# Designing a minibinder against a RelE/ParE family toxin

The binder covers a surface that runs from a helix of the target across neighbouring loops and strands, mixing hydrophobic side chains with polar and charged ones. The target is a type II toxin-antitoxin system RelE/ParE family toxin from Bacteroidota, possibly one domain of it. All structures and outcomes here are computed, and none is measured.

Target: MEYEIILHPEAEKEYLKACVWYEKKVVGLGHRFKNAVLEQLQLIKEKPEHYPVKKRNYRESNVDIFPYLVVYKVNKERGFIYIVSIFHTSKNPKKKYRT

Starting binder: DSEEKFEKLMEIVEAILEDIAEHQDTLSEDQIKILASSLAKFAAESGFTLEELKRLLKEQGGLSDKFVELLVKNYPEYVKKLSQ

The two are predicted to dock like this:
């Protein structure tokens, strides 16, 4: 079954900011991050339920070598995968525990 | 050139280690295991010696003992696989 990827605007902003940050550190590292994200999105598209559910109905998949997660939801009935965040693993850990 | 390419790979690992170190206290145990494994694989595939890898880990302060231990433990297994 082939799923359609839908990227949330906030996830796009997070992704672009990360690309810039890594590129400033090392020329070409932002492009390497982009490719790692794109490869992870393709893996998610091929096997959307392979990665663990971490909170409620959100699934998390690691971006290879980078401390980033692709956070997503699967709509099996409609064949969509919603990418809600490209999340730095260190951000907002305490928001999980404030509510 | 091979030397120039390798120096770039070292800079890449250094930048990623810096990012991890700055946020080490907030990484879950599962995330530590995954990052250590993927970076060990990357370092092995990139041609790092164990001594070069250990030097980078020592130079980058703020890495947890658990992360360093797992990375160093995983590295030889990936080197062995590549040599087969």
């Amino acid at each position: 079954m082939e799923y359609e990827i839908i990227l949330h605007p906030e996830a796009e902003k997070e992704y672009l900011k990360a690309c810039v940050w890594y590129e400033k550190k090392v020329v070409g590292l932002g492009h390497r991050f982009k490719n790692a994200v794109l490869e992870q999105l393709q893996l998610i598209k091929e096997k959307p339920e392979h990665y663990p559910v971490k909170k409620r109905n959100y699934r998390e998949s690691n971006v290879d070598i980078f401390p980033y997660l692709v956070v997503y939801k699967v709509n099996k009935e409609r064949g969509f995968i919603y990418i809600v965040s490209i999340f730095h693993t260190s951000k907002n850990p305490k928001k999980k525990y404030r509510t | 050139d091979s030397e120039e390419k390798f120096e770039k790979l070292m800079e890449i690992v250094e930048a990623i280690l810096e990012d991890i170190a700055e946020h080490q206290d907030t990484l879950s145990e599962d995330q530590i295991k995954i990052l250590a494994s993927s970076l060990a694989k990357f370092a092995a595939e990139s041609g790092f010696t164990l001594e070069e890898l250990k030097r980078l880990l020592k130079e980058q302060g703020g890495l947890s003992d658990k992360f360093v231990e797992l990375l160093v433990k995983n590295y030889p297994e990936y080197v062995k696989k590549l040599s087969q």

The 84-residue binder meets the target through helix 1, helix 2 and the loop between them. Each variant is made from and compared with the current lead, initially this starting design. Substitutions always refer to the binder.

## 1. T26N and F42W

With T26N and F42W, the binder is expected to rank below the current lead. Loop residue T26 originally touches target S90, while F42 in helix 2 rests against target R32 and I65. The variant has no reliable pose. Tryptophan may be too bulky here, but neither substitution is isolated.

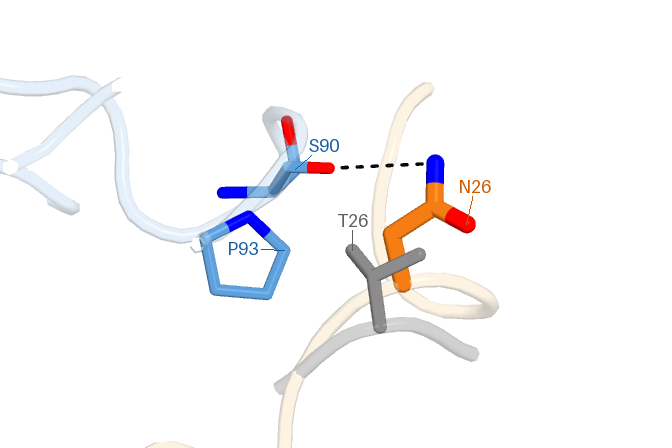
T26N near target S90 and P93, with the old side chain gray, the new one orange and target residues blue. The close-ups each come from a single predicted structure, whose polar contacts are dashed; the text counts only contacts that most of the models share.

## 2. E11M and D19T

The interaction with the E11M, D19T variant is predicted to suffer. In helix 1, position 11 keeps touching target V26. D19 nestles among target W21, Y22, P67 and H88, hydrogen bonding to Y22 and H88. Threonine retains Y22 and P67 but loses the others. Although binder H23 picks up a bond to target H88, the missing carboxylate plausibly explains the decline.

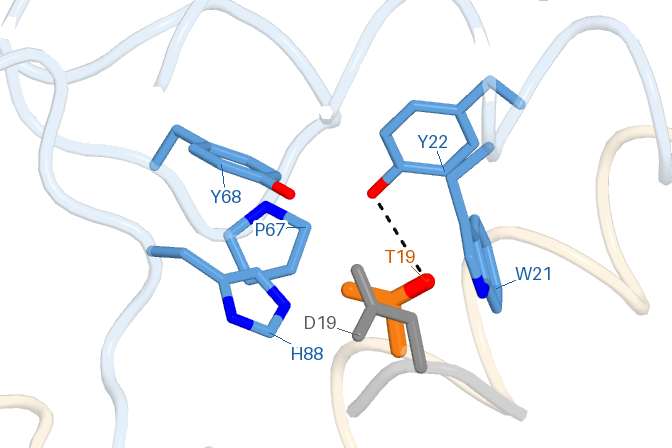
D19T beside target W21, Y22, P67, Y68 and H88.

## 3. I12M and L35R

For I12M with L35R, the predicted verdict is an impaired binder. Methionine keeps position 12 against target L29 and R32. In helix 2, L35 touches target P67; arginine adds hydrogen bonds to target N62 and the backbone of V63 and F66. However, binder S38 and L39 lose target I65, and F42 loses target R32. The new bonds may not repay that disturbed packing.

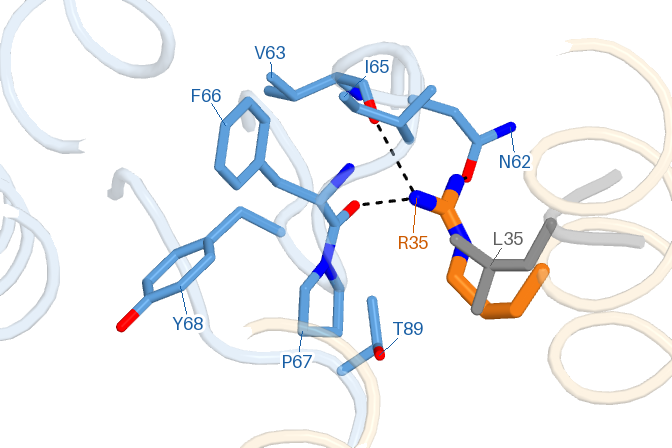
L35R among target N62, V63, I65, F66, P67, Y68 and T89.

## 4. T26N and Q31S

Given T26N and Q31S, the binder is predicted to bind better. Position 26 still touches target S90, and position 31, in helix 2, still touches target T89, so the contacts do not explain the gain. Both substitutions enter the current lead, which makes F42W the likelier problem in variant 1.

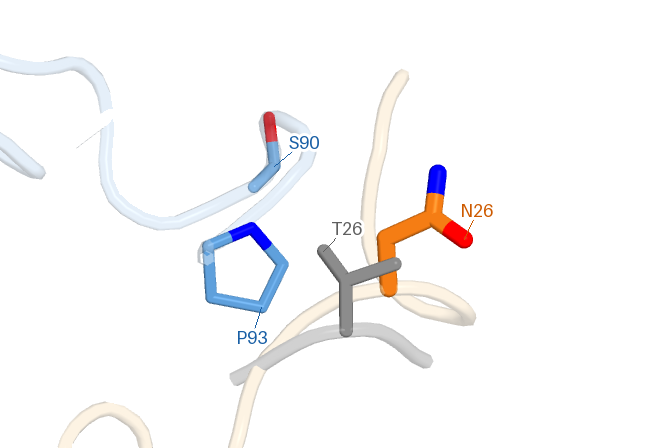
T26N beside target S90 and P93.

## 5. E18L, I20T, I34L and L35R

Assuming the binder acquires E18L, I20T, I34L and L35R, the complex is expected to be far less stable. In the lead, E18 forms a salt bridge with target K25, I20 and L35 meet target P67, and I34 meets target N62. No dependable pose emerges. Removing a charge pair while making the P67 contacts more polar could be responsible.

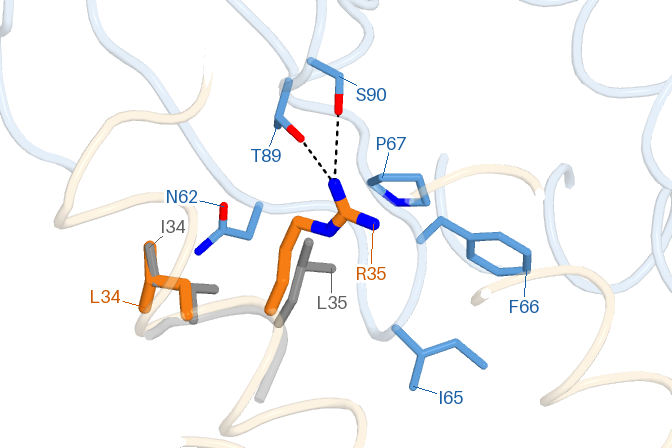
L35R and I34L near target N62, I65, F66, P67, T89 and S90.

## 6. H23G

With H23G, the binder is expected to rank far below the current lead. This loop histidine lies against target H88 and S90, and without it the binder cannot be placed with confidence. Glycine removes the side chain and adds backbone flexibility, either of which might unsettle this loop.

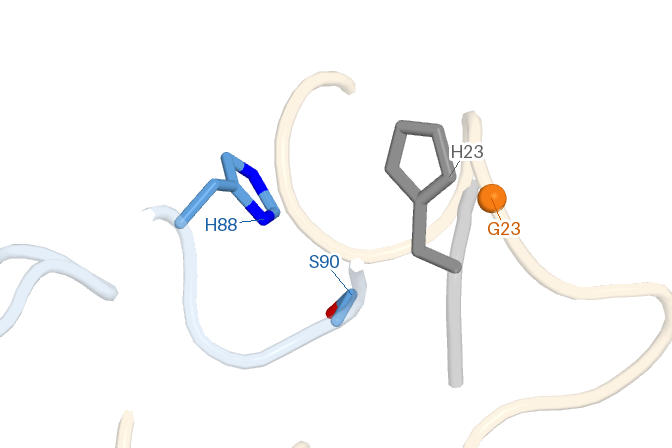
H23G beside target H88 and S90.

## 7. I12M and Q24S

The interaction with the I12M, Q24S variant is predicted to benefit. I12, in helix 1, touches target L29 and R32; the longer, flexible methionine also reaches V26 and G28. Loop position 24 has no lasting target contact before or after. Broader packing is a plausible cause, though a loop effect remains possible. Both substitutions are carried forward.

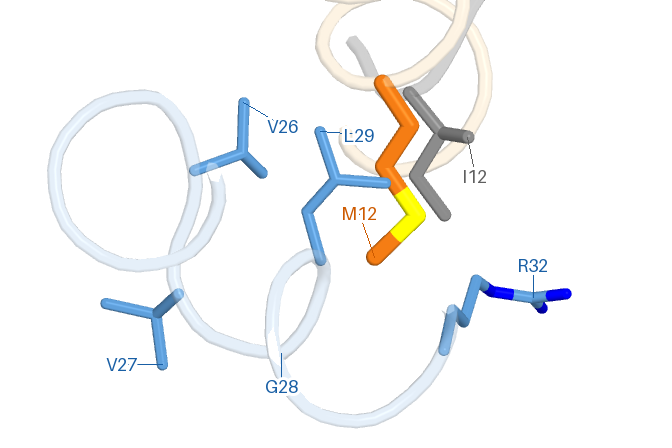
I12M beside target V26, V27, G28, L29 and R32.

## 8. H23G

On this lead, the predicted verdict for H23G is an equivalent binder. H23 now touches only target S90, which glycine merely grazes, and binder K8 loses its bond to the backbone of target V27. With no H88 contact to give up, histidine may matter less than in variant 6. The lead is unchanged.

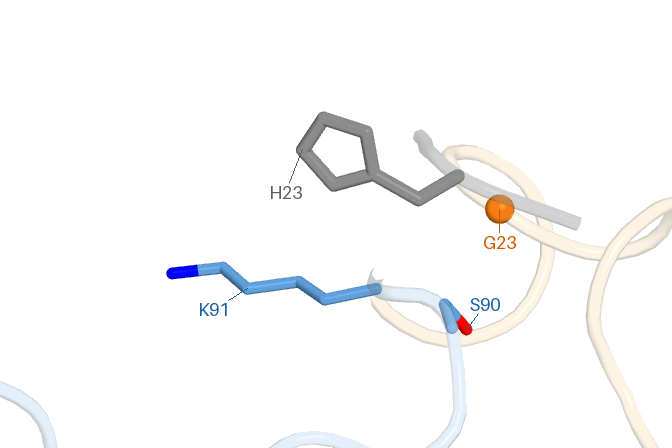
H23G near target S90 and K91.

## 9. N26D and F42T

Given N26D and F42T, the binder is predicted to bind far worse. N26 hydrogen bonds to the backbone of target S90; aspartate, whose side chain normally cannot donate such a bond, stays in contact but loses it. Threonine at 42 gives up target R32 and scarcely reaches I65, and binder M12 also loses R32. Either the loop bond or the ring could account for the drop.

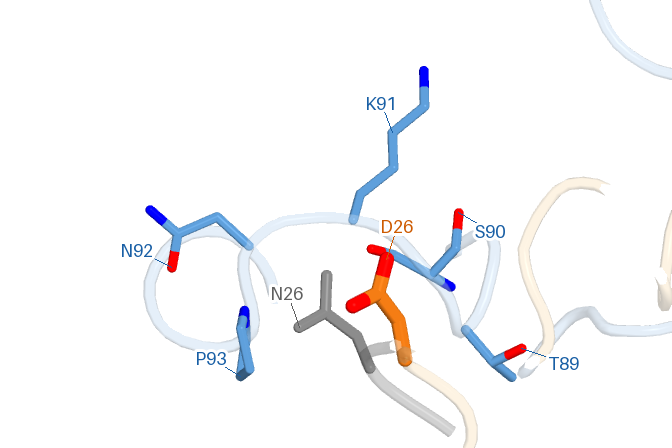
N26D beside target T89, S90, K91, N92 and P93.

## 10. I16N and L27A

Assuming the binder acquires I16N and L27A, the modelled complex is much less stable. I16, in helix 1, sits against target L29, I65 and F66, while L27 in the loop touches target T89. The variant finds no convincing pose. An amide probably suits that hydrophobic patch poorly, and alanine may be too short to replace leucine.

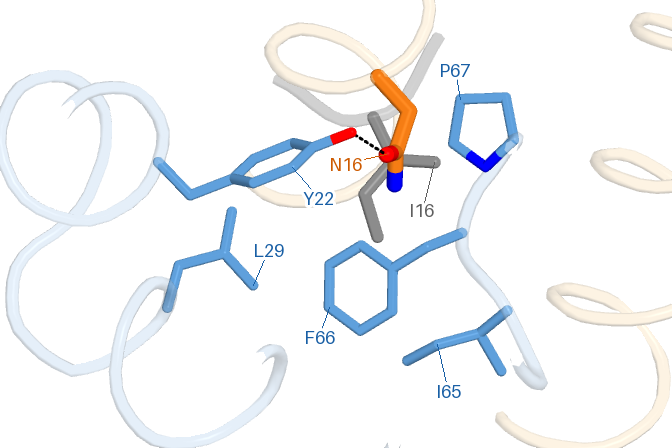
I16N among target Y22, L29, I65, F66 and P67.

## 11. K41R

With K41R, the binder is expected to rank above the current lead. K41, in helix 2, has no persistent target contact, whereas arginine forms a salt bridge with target D64. Both are positive, so arginine's reach and broad guanidinium group probably make the difference. This isolated substitution joins the lead.

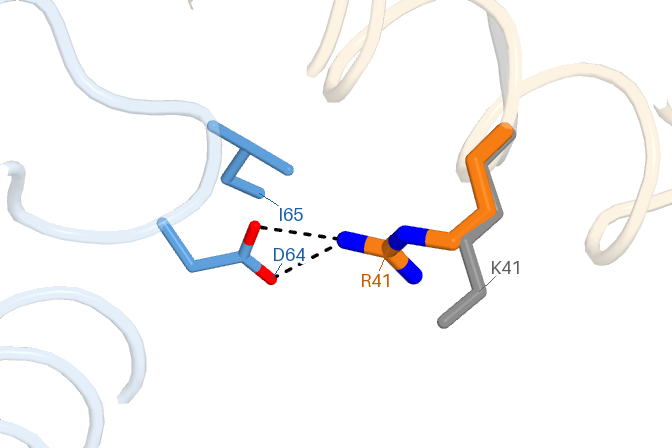
K41R beside target D64 and I65.

## 12. K8R, E18G, R41N and F42R

The interaction with the K8R, E18G, R41N, F42R variant is predicted to suffer badly, and its pose is uncertain. K8 in the lead touches target V26. The other substitutions remove the partners of target K25 and D64 and put a positive charge where F42 meets target R32 and I65. Several liabilities coincide, so none can be singled out.

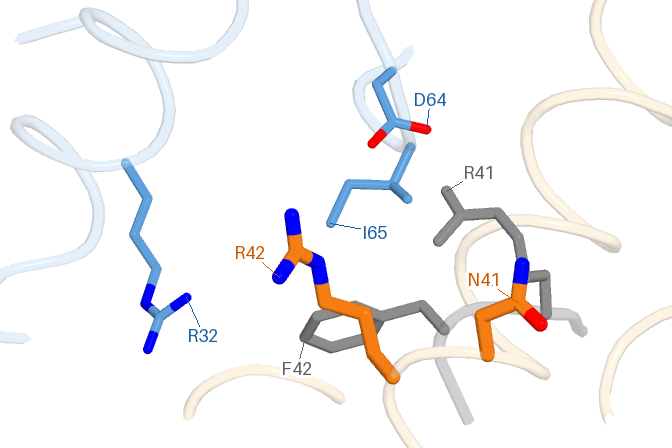
F42R and R41N near target R32, D64 and I65.

## 13. L27M and I34S

For L27M with I34S, the predicted verdict is a comparable binder. Methionine preserves leucine's contacts with target T89 and S90, while serine trades packing against target N62 for a hydrogen bond to it. Both exchanges appear tolerated, but the lead stays as it is.

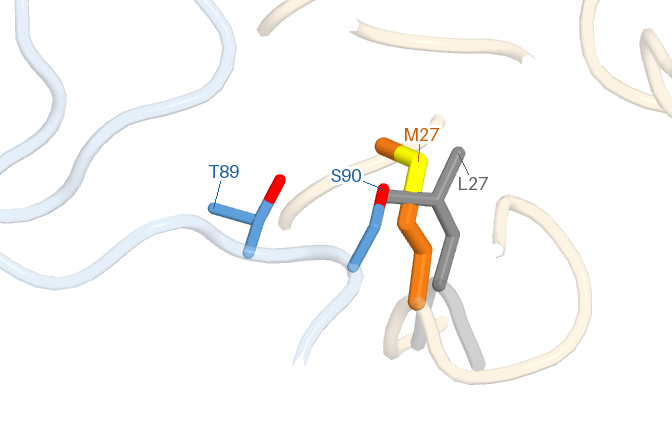
L27M beside target T89 and S90.

## 14. E11D and F42H

Given E11D and F42H, the binder is predicted to bind much more weakly. Aspartate keeps position 11 against target V26. Histidine keeps the contact of F42 with target I65 but loses R32. The smaller, more polar ring is the natural suspect, although aspartate is also less favorable in a helix than glutamate.

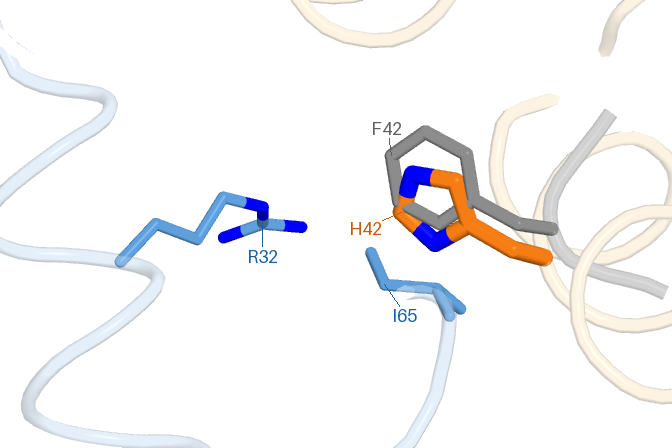
F42H beside target R32 and I65.

## 15. E18Y, I20N, L35Y and R41M

Assuming the binder acquires E18Y, I20N, L35Y and R41M, the complex is expected to be far less stable. No trustworthy pose is found. The charges pairing with target K25 and D64 disappear, I20 beside target P67 turns polar, and tyrosine may crowd the space L35 fills against target F66 and P67.

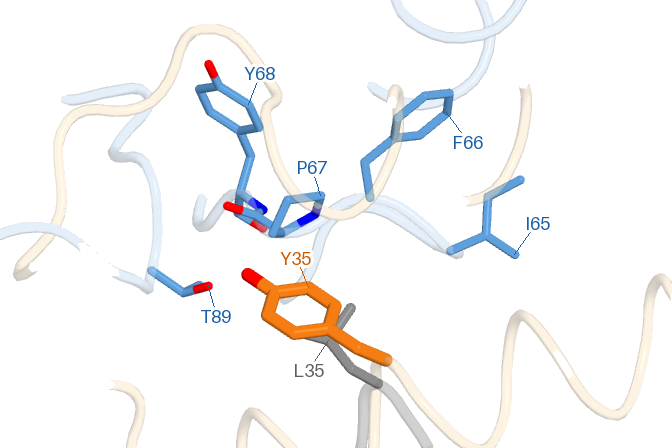
L35Y, with the variant laid onto the earlier design's pose, near target I65, F66, P67, Y68 and T89.

## 16. H23G

With H23G, the binder is expected to rank alongside the current lead, which is retained. Histidine again touches only target S90, and glycine hardly reaches it. As in variant 8, that contact seems to contribute little.

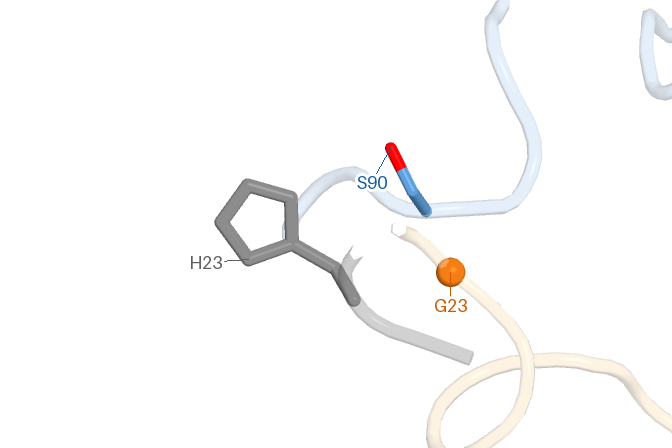
H23G beside target S90.

## 17. K8E and L27S

The interaction with the K8E, L27S variant is predicted to suffer greatly, leaving no credible pose. K8 in helix 1 touches target V26, and L27 lies against target T89 and S90. Shortening position 27 again accompanies a large loss, suggesting that it needs bulk, though the charge reversal at 8 may contribute.

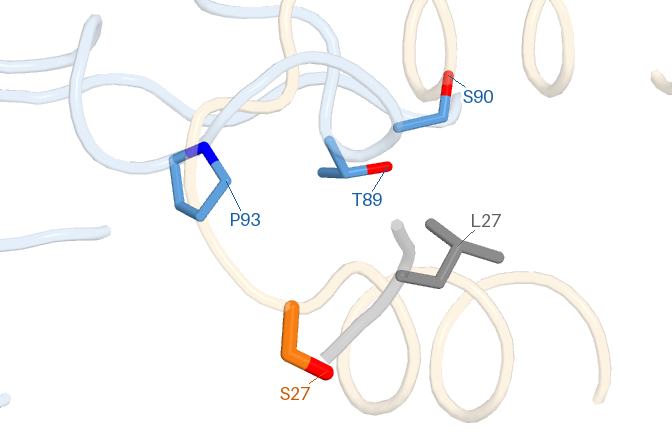
L27S, with the variant laid onto the earlier design's pose, near target T89, S90 and P93.

## 18. E11K

For E11K, the predicted verdict is an equivalent binder, and the lead stands. Lysine touches target V26 just as glutamate does. This contact presumably uses the side chain's hydrocarbon portion and is indifferent to charge.

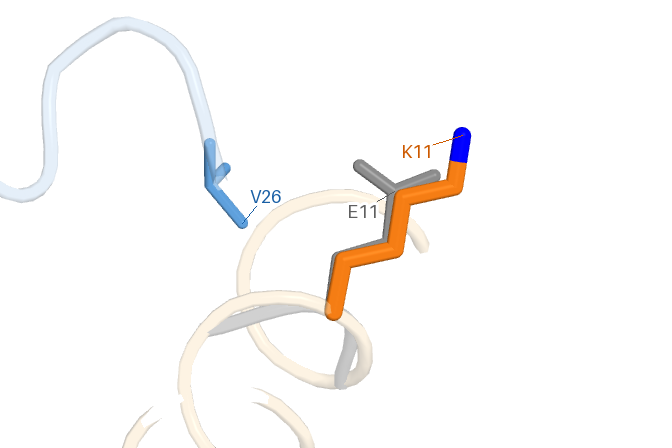
E11K beside target V26.

## 19. M10K, M12E, H23N and L27M

Given M10K, M12E, H23N and L27M, the binder is predicted to bind better. Glutamate at 12 keeps target V26 and L29, gives up G28 and turns the R32 contact into a salt bridge. Position 10 remains without a steady target contact, N23 keeps target S90, and M27 keeps target T89 but loses S90. The salt bridge is an attractive explanation, though it is not isolated. All of these substitutions are kept.

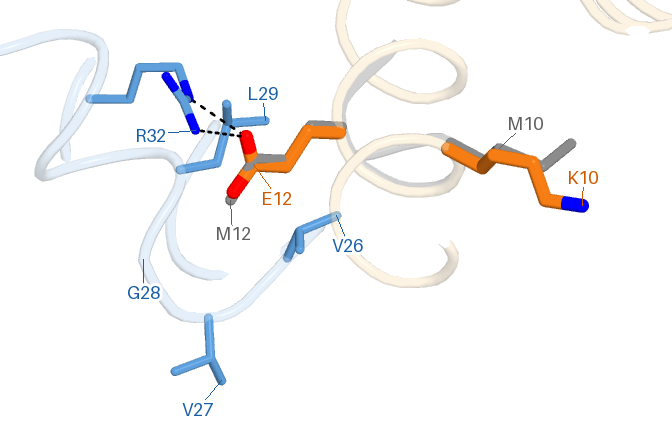
M12E and M10K, shown with target V26, V27, G28, L29 and R32.

## What this target wants

Variant 19 is the best design overall, predicted to bind far better than the start. It carries M10K, I12E, H23N, Q24S, T26N, L27M, Q31S and K41R, and its modelled interface is confident.

Final binder: DSEEKFEKLKEEVEAILEDIAENSDNMSEDSIKILASSLARFAAESGFTLEELKRLLKEQGGLSDKFVELLVKNYPEYVKKLSQ

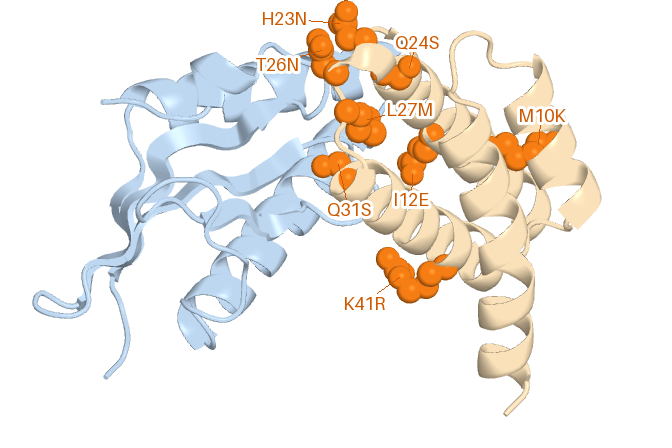
The final complex, with the target pale blue, the binder pale orange and side chains that differ from the start as orange spheres.

The predictions favor a hydrophobic center, with binder I16, I20, L35, L39 and F42 covering target L29, I65, F66 and P67. Around it they favor complementary charges: binder E12, E18, D30 and R41 pair with target R32, K25, K54 and D64, respectively. Binder D19 hydrogen bonds to target Y22 and H88. In the binder's loop, asparagine at 26 and leucine or methionine at 27 suit target S90 and T89.

Binder position 11 accepts either charge, 34 appears to accept serine, and 23 tolerates glycine only in the later leads. The predictions argue against replacing F42 or D19, shortening position 27, putting polar or oversized residues in the hydrophobic center, and removing salt bridges. These warnings come from combined substitutions, so each is less certain than the case for arginine at 41.